Designing a minibinder against YedF

The target is the bacterial sulfurtransferase-like selenium metabolism protein YedF.

Target sequence: MNPTKDNKKAVVLVFKGKGMGITNAQELKEKLANTFLTLLSGSNTLPKAICFYTDGVHLICQGSPILDILKDLEEKGVTLIACKTCLDYFNILDKVEVGIVGGMPDIISALWQADLVIEV

Starting binder sequence: GPPPPEEELSEEGRAYYRFLRRHPRRILALAAAAGAEGLSAEGVAERIYQEFRRRFGYESIDRRLFIEAIRRFLQ

All structures and binding changes here are computed, not measured, and reflect how a predictive model judges each variant's interface.

1. With the starting binder as the parent sequence, what does p.Tyr16Met do in its first helix? Predicted affinity decreases sharply. Binder Tyr16 rests against target Ile100, whereas the methionine design has no reliable bound position. A broad, rigid ring probably covers this hydrophobic residue better than a flexible chain.

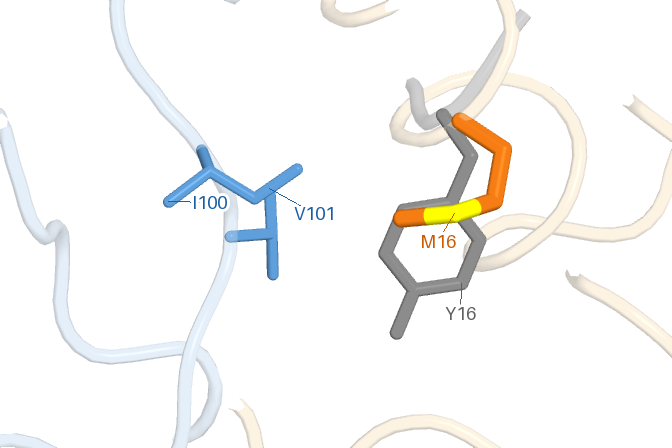
The edit p.Tyr16Met is overlaid on the parent pose, with the old side chain gray, the new one orange and target Ile100 and Val101 blue. Dashes in these pictures mark polar contacts in a single prediction; the text goes by what most predictions agree on, which may be fewer bonds.

2. How does the charge reversal p.Arg22Glu fare in the same helix? It is predicted to bind far worse. Binder Arg22 hydrogen-bonds to the backbone of target Glu97 and Gly99. Glutamate cannot donate those bonds and brings negative charge to an acidic patch, which may be why the model cannot place this design with confidence.

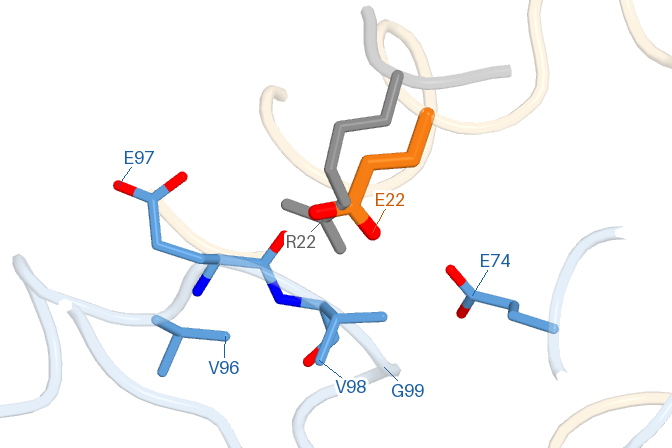
Overlaid on the parent pose, p.Arg22Glu appears with target Glu74, Glu97 and Gly99.

3. What follows from p.His23Thr + p.Glu59Val? The predicted effect is negative. In the parent, binder His23 hydrogen-bonds to target Glu74, and binder Glu59, in a loop, bonds through its backbone to target Asp106. Threonine may be too short, or branched valine may distort the loop, but the new pose is too uncertain to tell.

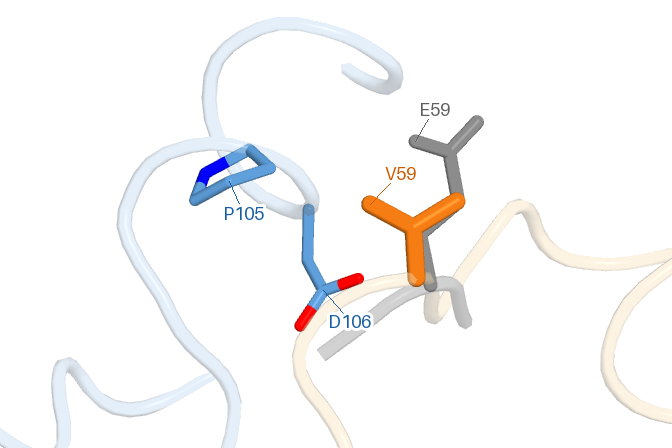
The edit p.Glu59Val is shown with target Pro105 and Asp106.

4. How does p.Glu12Ile + p.Phe19Tyr + p.Tyr58Arg compare with the parent sequence? Predicted affinity is much lower, and no dependable pose emerges. Isoleucine cannot keep the salt bridge from binder Glu12 to target Lys84. Binder Phe19 and Tyr58 both lie against target Ile100, where an added hydroxyl or charge may be unwelcome.

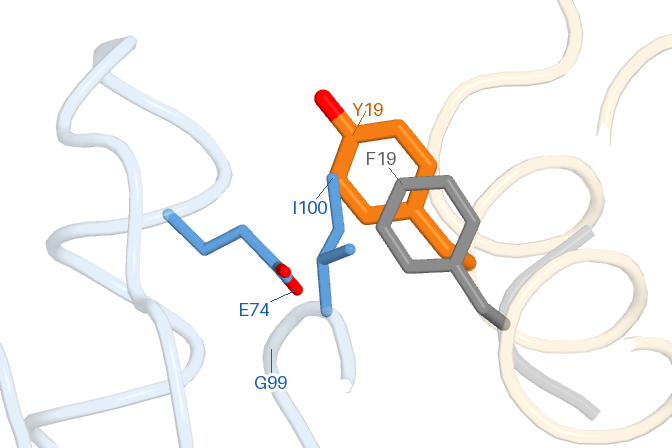
The edit p.Phe19Tyr is shown with target Glu74, Gly99 and Ile100.

5. What happens with p.Arg22Glu + p.His23Phe + p.Phe52Met? The set is predicted to be very damaging, and its placement is unresolved. The charge reversal could suffice, given design 2. In addition, phenylalanine cannot keep histidine's hydrogen bond to target Glu74, and methionine replaces a second-helix ring that meets target Ile100.

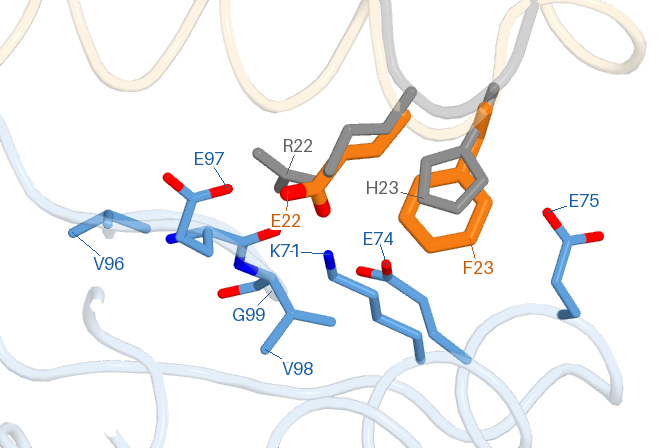
Overlaid on the parent pose, p.Arg22Glu + p.His23Phe appears with target Glu74, Glu75 and Glu97.

6. Does p.Phe56Tyr + p.Glu59Lys + p.Phe66Val help or hurt? Predicted affinity decreases greatly. In the parent, binder Phe56 in the second helix only grazes target Thr79, and binder Phe66 in the third only grazes target Ile100, while binder Glu59 bonds through its backbone. These contacts do not explain so large a loss, and the new geometry is unreliable.

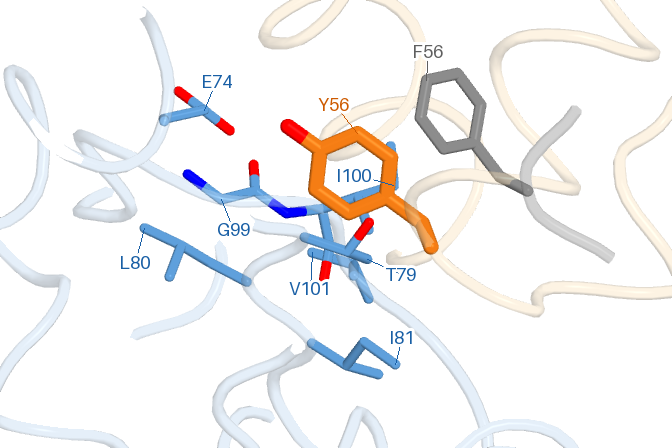
Overlaid on the parent pose, p.Phe56Tyr appears with target Thr79, Ile81 and Ile100.

7. What is the effect of p.Phe19Ser + p.Arg22Phe + p.Phe56Trp? This design is predicted to bind worse and has no settled pose. Serine removes a ring lying on target Gly99 and Ile100, phenylalanine cannot make arginine's hydrogen bonds, and tryptophan adds bulk near target Thr79. Any of these could contribute.

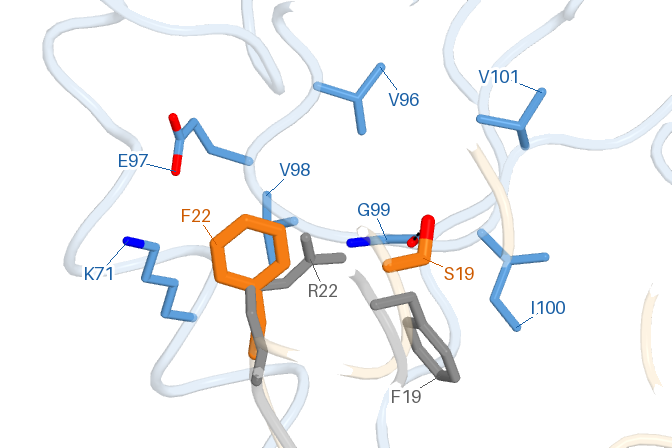
The edits p.Phe19Ser + p.Arg22Phe are shown with target Glu97, Gly99 and Ile100.

8. What does p.Glu11Ala + p.Arg18Lys do in the first helix? Predicted affinity increases, and this becomes the parent sequence. Binder Glu11 sits near the like charges of target Asp88 and Asp94; alanine removes that charge and nestles against target Leu93 and Asp94. Lysine trades arginine's bond to the target Asp94 backbone for one to the Val96 backbone, adding a salt bridge with target Glu97. Both edits plausibly suit this acidic surface, though neither is tested alone.

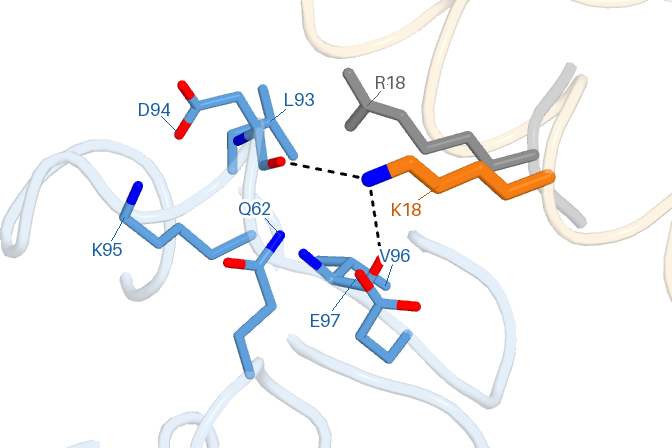
The edit p.Arg18Lys is shown with target Asp94, Val96 and Glu97.

9. How does the loop edit p.Ile61Val fare? Predicted affinity is lower. Isoleucine presses against target Ile100, which the shorter valine hardly reaches. Hydrogen bonds from binder His23 and Arg26 to target Glu74 also disappear, suggesting that in this parent the trim shifts how the binder sits.

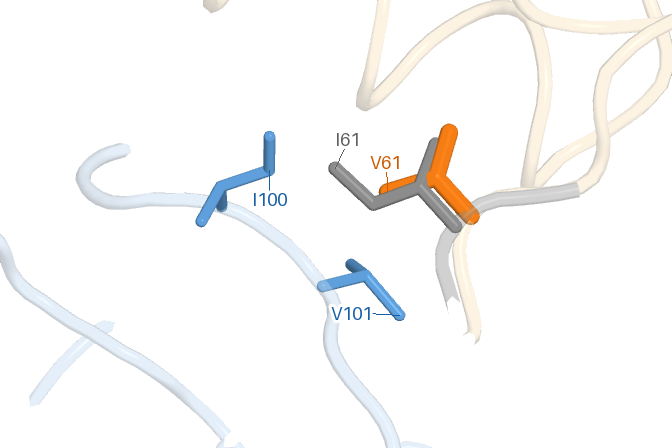
The edit p.Ile61Val is shown with target Ile100 and Val101.

10. What comes of p.Ala11Tyr + p.Phe19Ala + p.Arg26Asn + p.Glu59Tyr? The predicted effect is strongly negative, with no trustworthy pose. Alanine removes a ring touching target Glu74 and Ile100, and asparagine cannot keep the salt bridge from binder Arg26 to target Glu75. Binder Tyr11 might also crowd target Leu93, but the causes cannot be separated.

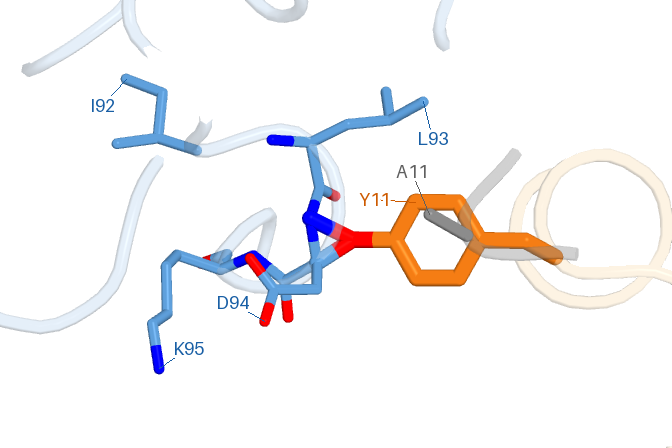
The edit p.Ala11Tyr is shown with target Leu93 and Asp94.

11. What about p.Glu12Leu + p.Ile27Val + p.Gly43Glu + p.Tyr58Trp? The combination is predicted to bind better and becomes the parent sequence. Binder Leu12 gives up the salt bridge to target Lys84 but still touches it and reaches target Val101. Of tyrosine's contacts with target Thr79, Ile81, Ile100 and Asp106, binder Trp58 keeps only Ile100. Binder positions 27 and 43 make no lasting contact. Added hydrophobic packing may outweigh the losses, which include hydrogen bonds to target Glu74, but no single edit can be credited.

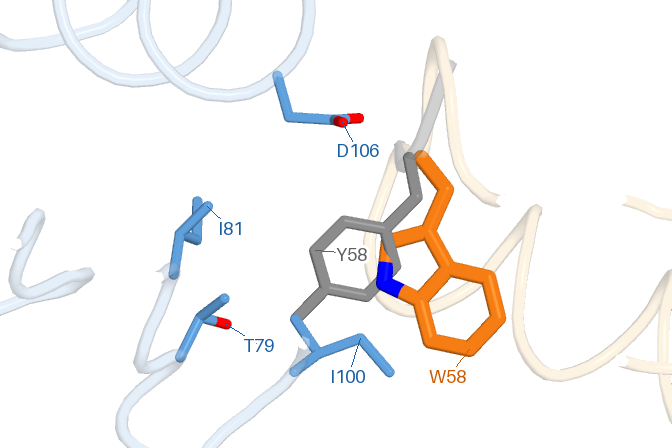
The edit p.Tyr58Trp is shown with target Thr79, Ile81, Ile100 and Asp106.

12. How does p.Leu12Lys + p.Lys18Met + p.Trp58Arg compare? It is predicted to be severely damaging, and the model finds no convincing placement. Likely reasons are a positive charge near target Lys84, loss of the salt bridge to target Glu97, and a charged group replacing the ring on target Ile100.

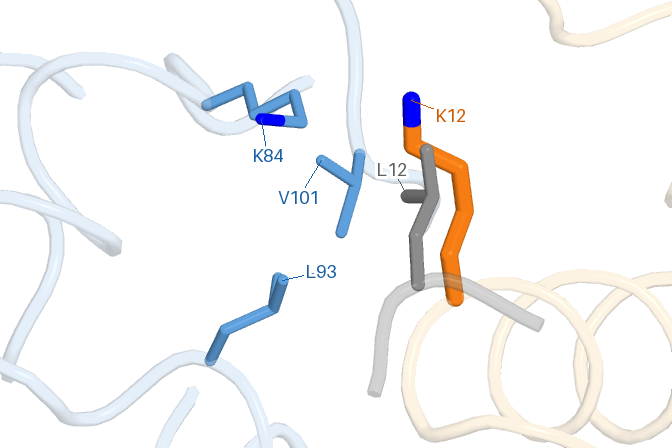
The edit p.Leu12Lys is shown with target Lys84, Leu93 and Val101.

13. What does p.Ser60Lys do in the loop? Predicted affinity decreases. Binder Ser60 hydrogen-bonds to the target Gly103 backbone and uses both its side chain and its backbone to bond to target Asp106. Lysine keeps only the last of these bonds, and neighboring binder Glu59 loses packing. A small hydroxyl seems to fit better here than a long, positive chain, even beside an aspartate.

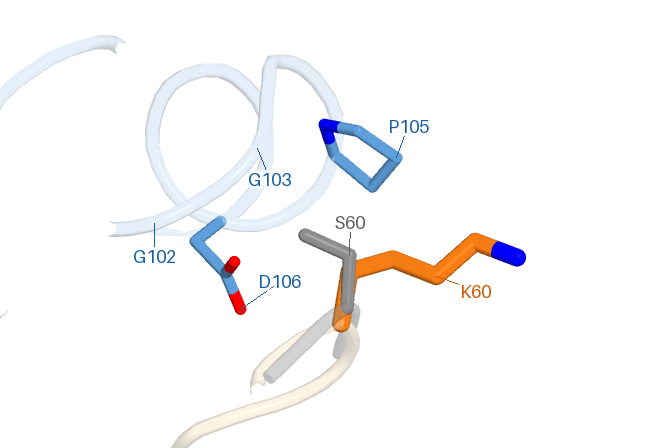
The edit p.Ser60Lys is shown with target Gly103, Pro105 and Asp106.

14. What follows from p.Gly35Leu in the first helix? It is predicted to be tolerated, with essentially no change, and is not carried forward. Neither residue makes steady contact with the target, which probably explains the indifference, although binder Glu59 loses its packing against target Asp106.

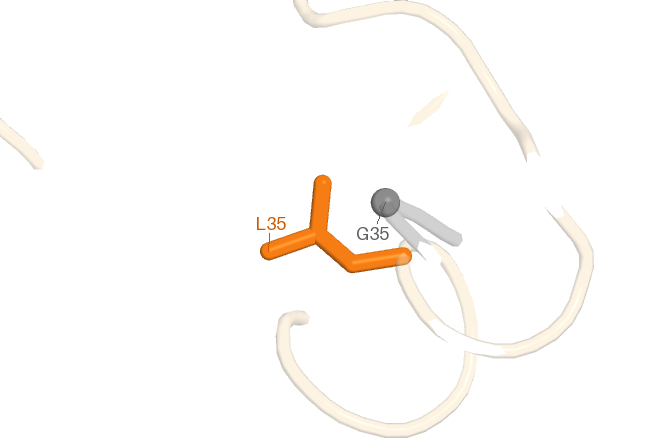
The edit p.Gly35Leu is shown with no target residue near enough to draw.

15. Does p.Arg22Ser + p.Glu59Tyr + p.Ser60Asn help or hurt? Its predicted affinity is lower. Binder Ser22 hydrogen-bonds to target Glu74 but lacks arginine's salt bridge there and its bonds to the target Glu97 and Gly99 backbone. Binder Asn60 keeps its backbone bond to target Asp106 but loses serine's other hydrogen bonds. New packing, including binder Tyr59 against target Ser109, apparently does not compensate.

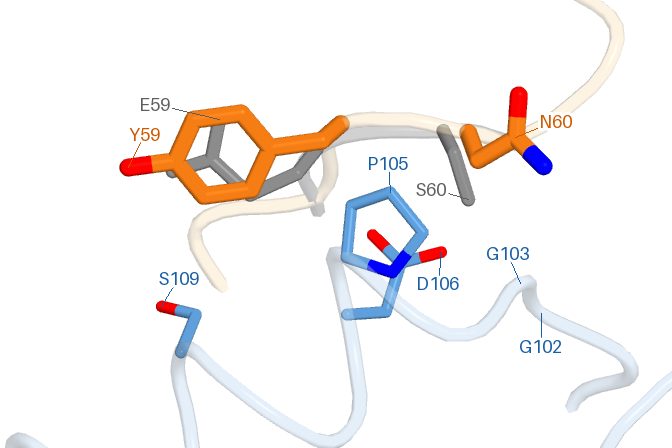
The edits p.Glu59Tyr + p.Ser60Asn are shown with target Gly103, Pro105, Asp106 and Ser109.

16. What happens with p.Ala11Trp + p.Arg22Gln + p.Trp58Val + p.Ile61Asn? The design is predicted to bind much worse, and its position on the target is uncertain. Glutamine cannot form the salt bridge to target Glu74, while valine and asparagine probably thin the hydrophobic cover over target Ile100. Tryptophan may also be too bulky beside target Leu93.

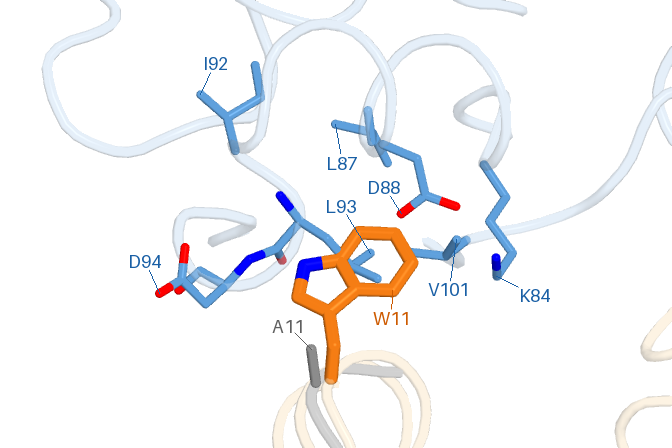
Overlaid on the parent pose, p.Ala11Trp appears with target Asp88, Leu93 and Asp94.

17. How does p.Phe56His fare in the second helix? The predicted effect is positive, and the edit joins the parent sequence. Phenylalanine simply leans on target Thr79, whereas histidine hydrogen-bonds to it. A compact ring with polar nitrogens appears to suit this hydroxyl-bearing residue.

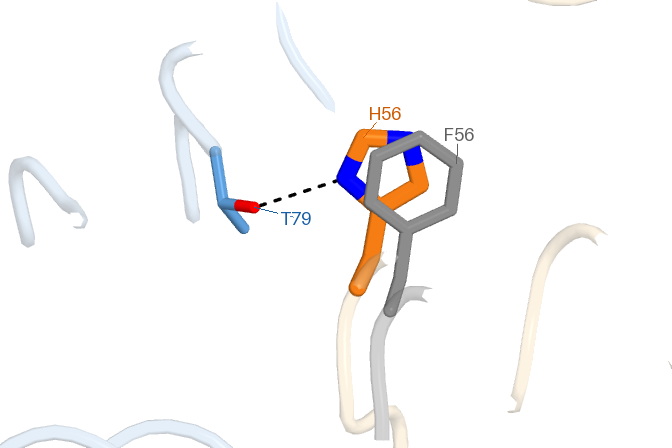
The edit p.Phe56His is shown with target Thr79.

18. What is the effect of p.Pro24Ala + p.Ile61Val + p.Ala69Ile? Predicted affinity is higher, and all three edits enter the parent sequence. Binder Val61 again only brushes target Ile100, and binder positions 24 and 69 have no steady target contact. Elsewhere, binder Ala11, Leu12 and His56 gain packing against target Asp94, Leu93 and Thr79, respectively, while Leu12 leaves target Lys84. Since valine alone is unfavorable in design 9, its effect may depend on context, or its companions may offset it, perhaps by steadying the helices.

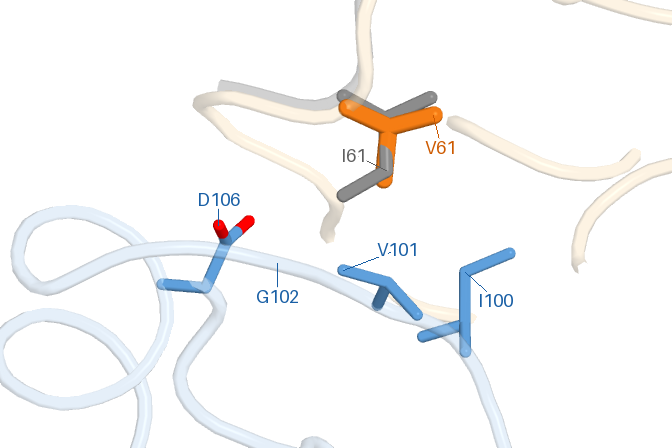
The edit p.Ile61Val is shown with target Ile100, Val101 and Asp106.

19. What comes of restoring three starting residues with p.Leu12Glu + p.Lys18Arg + p.Trp58Tyr? Predicted affinity decreases steeply, so the parent sequence stays. Binder Glu12 regains its salt bridge to target Lys84 but loses leucine's packing against target Leu93 and Val101. Binder Arg18 bonds to the target backbone without bridging to Glu97, and binder Tyr58 still meets target Ile100. This suggests that the replaced residues matter as a group, without showing which matters most.

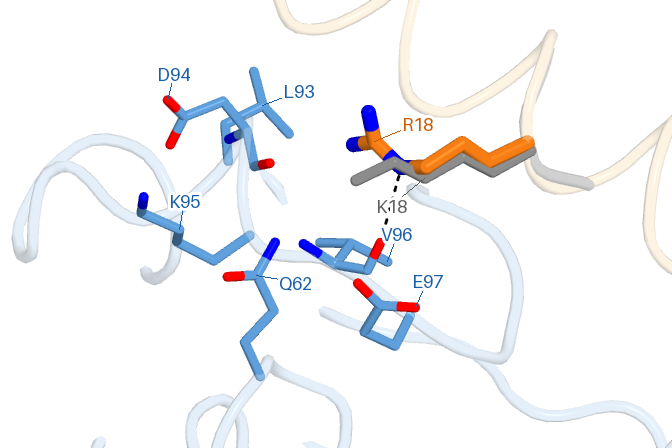
The edit p.Lys18Arg is shown with target Asp94, Val96 and Glu97.

Design 18 is the best overall and is predicted to bind far better than the start. It carries p.Glu11Ala + p.Glu12Leu + p.Arg18Lys + p.Pro24Ala + p.Ile27Val + p.Gly43Glu + p.Phe56His + p.Tyr58Trp + p.Ile61Val + p.Ala69Ile.

Final binder sequence: GPPPPEEELSALGRAYYKFLRRHARRVLALAAAAGAEGLSAEEVAERIYQEFRRRHGWESVDRRLFIEIIRRFLQ

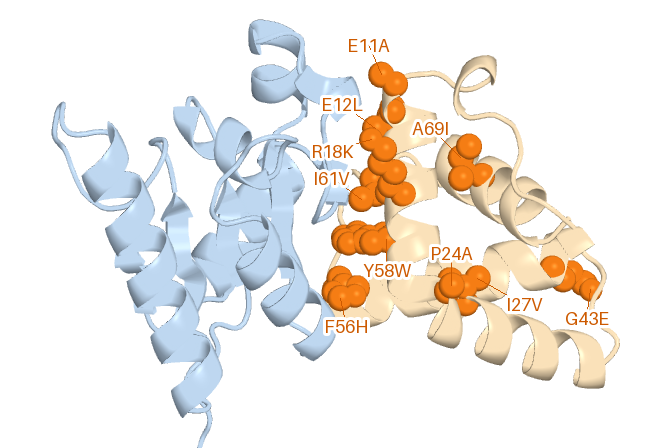
The final complex shows the target in pale blue and the binder in pale orange, with side chains that differ from the start as orange spheres.

The predictions favor a binder that covers target Ile100 with aromatic rings, here Tyr16, Phe19 and Trp58, with the most direct evidence for Tyr16. Beside target Leu93 and Val101, they favor a small, uncharged residue at binder position 11 and an aliphatic one at 12, though both preferences come from combined edits.

Around this hydrophobic center, they favor well-matched polar groups. Binder Lys18 and Arg22 pair with target Glu97 and Glu74, respectively, while donating hydrogen bonds to the target backbone. Binder His56 bonds to target Thr79, and the small binder Ser60 ties the loop to target Gly103 and Asp106. The predictions argue against acidic residues facing the target's acidic patches, longer side chains at binder position 60 and, less certainly, bulky rings at binder position 11 or small or charged replacements for the rings around target Ile100.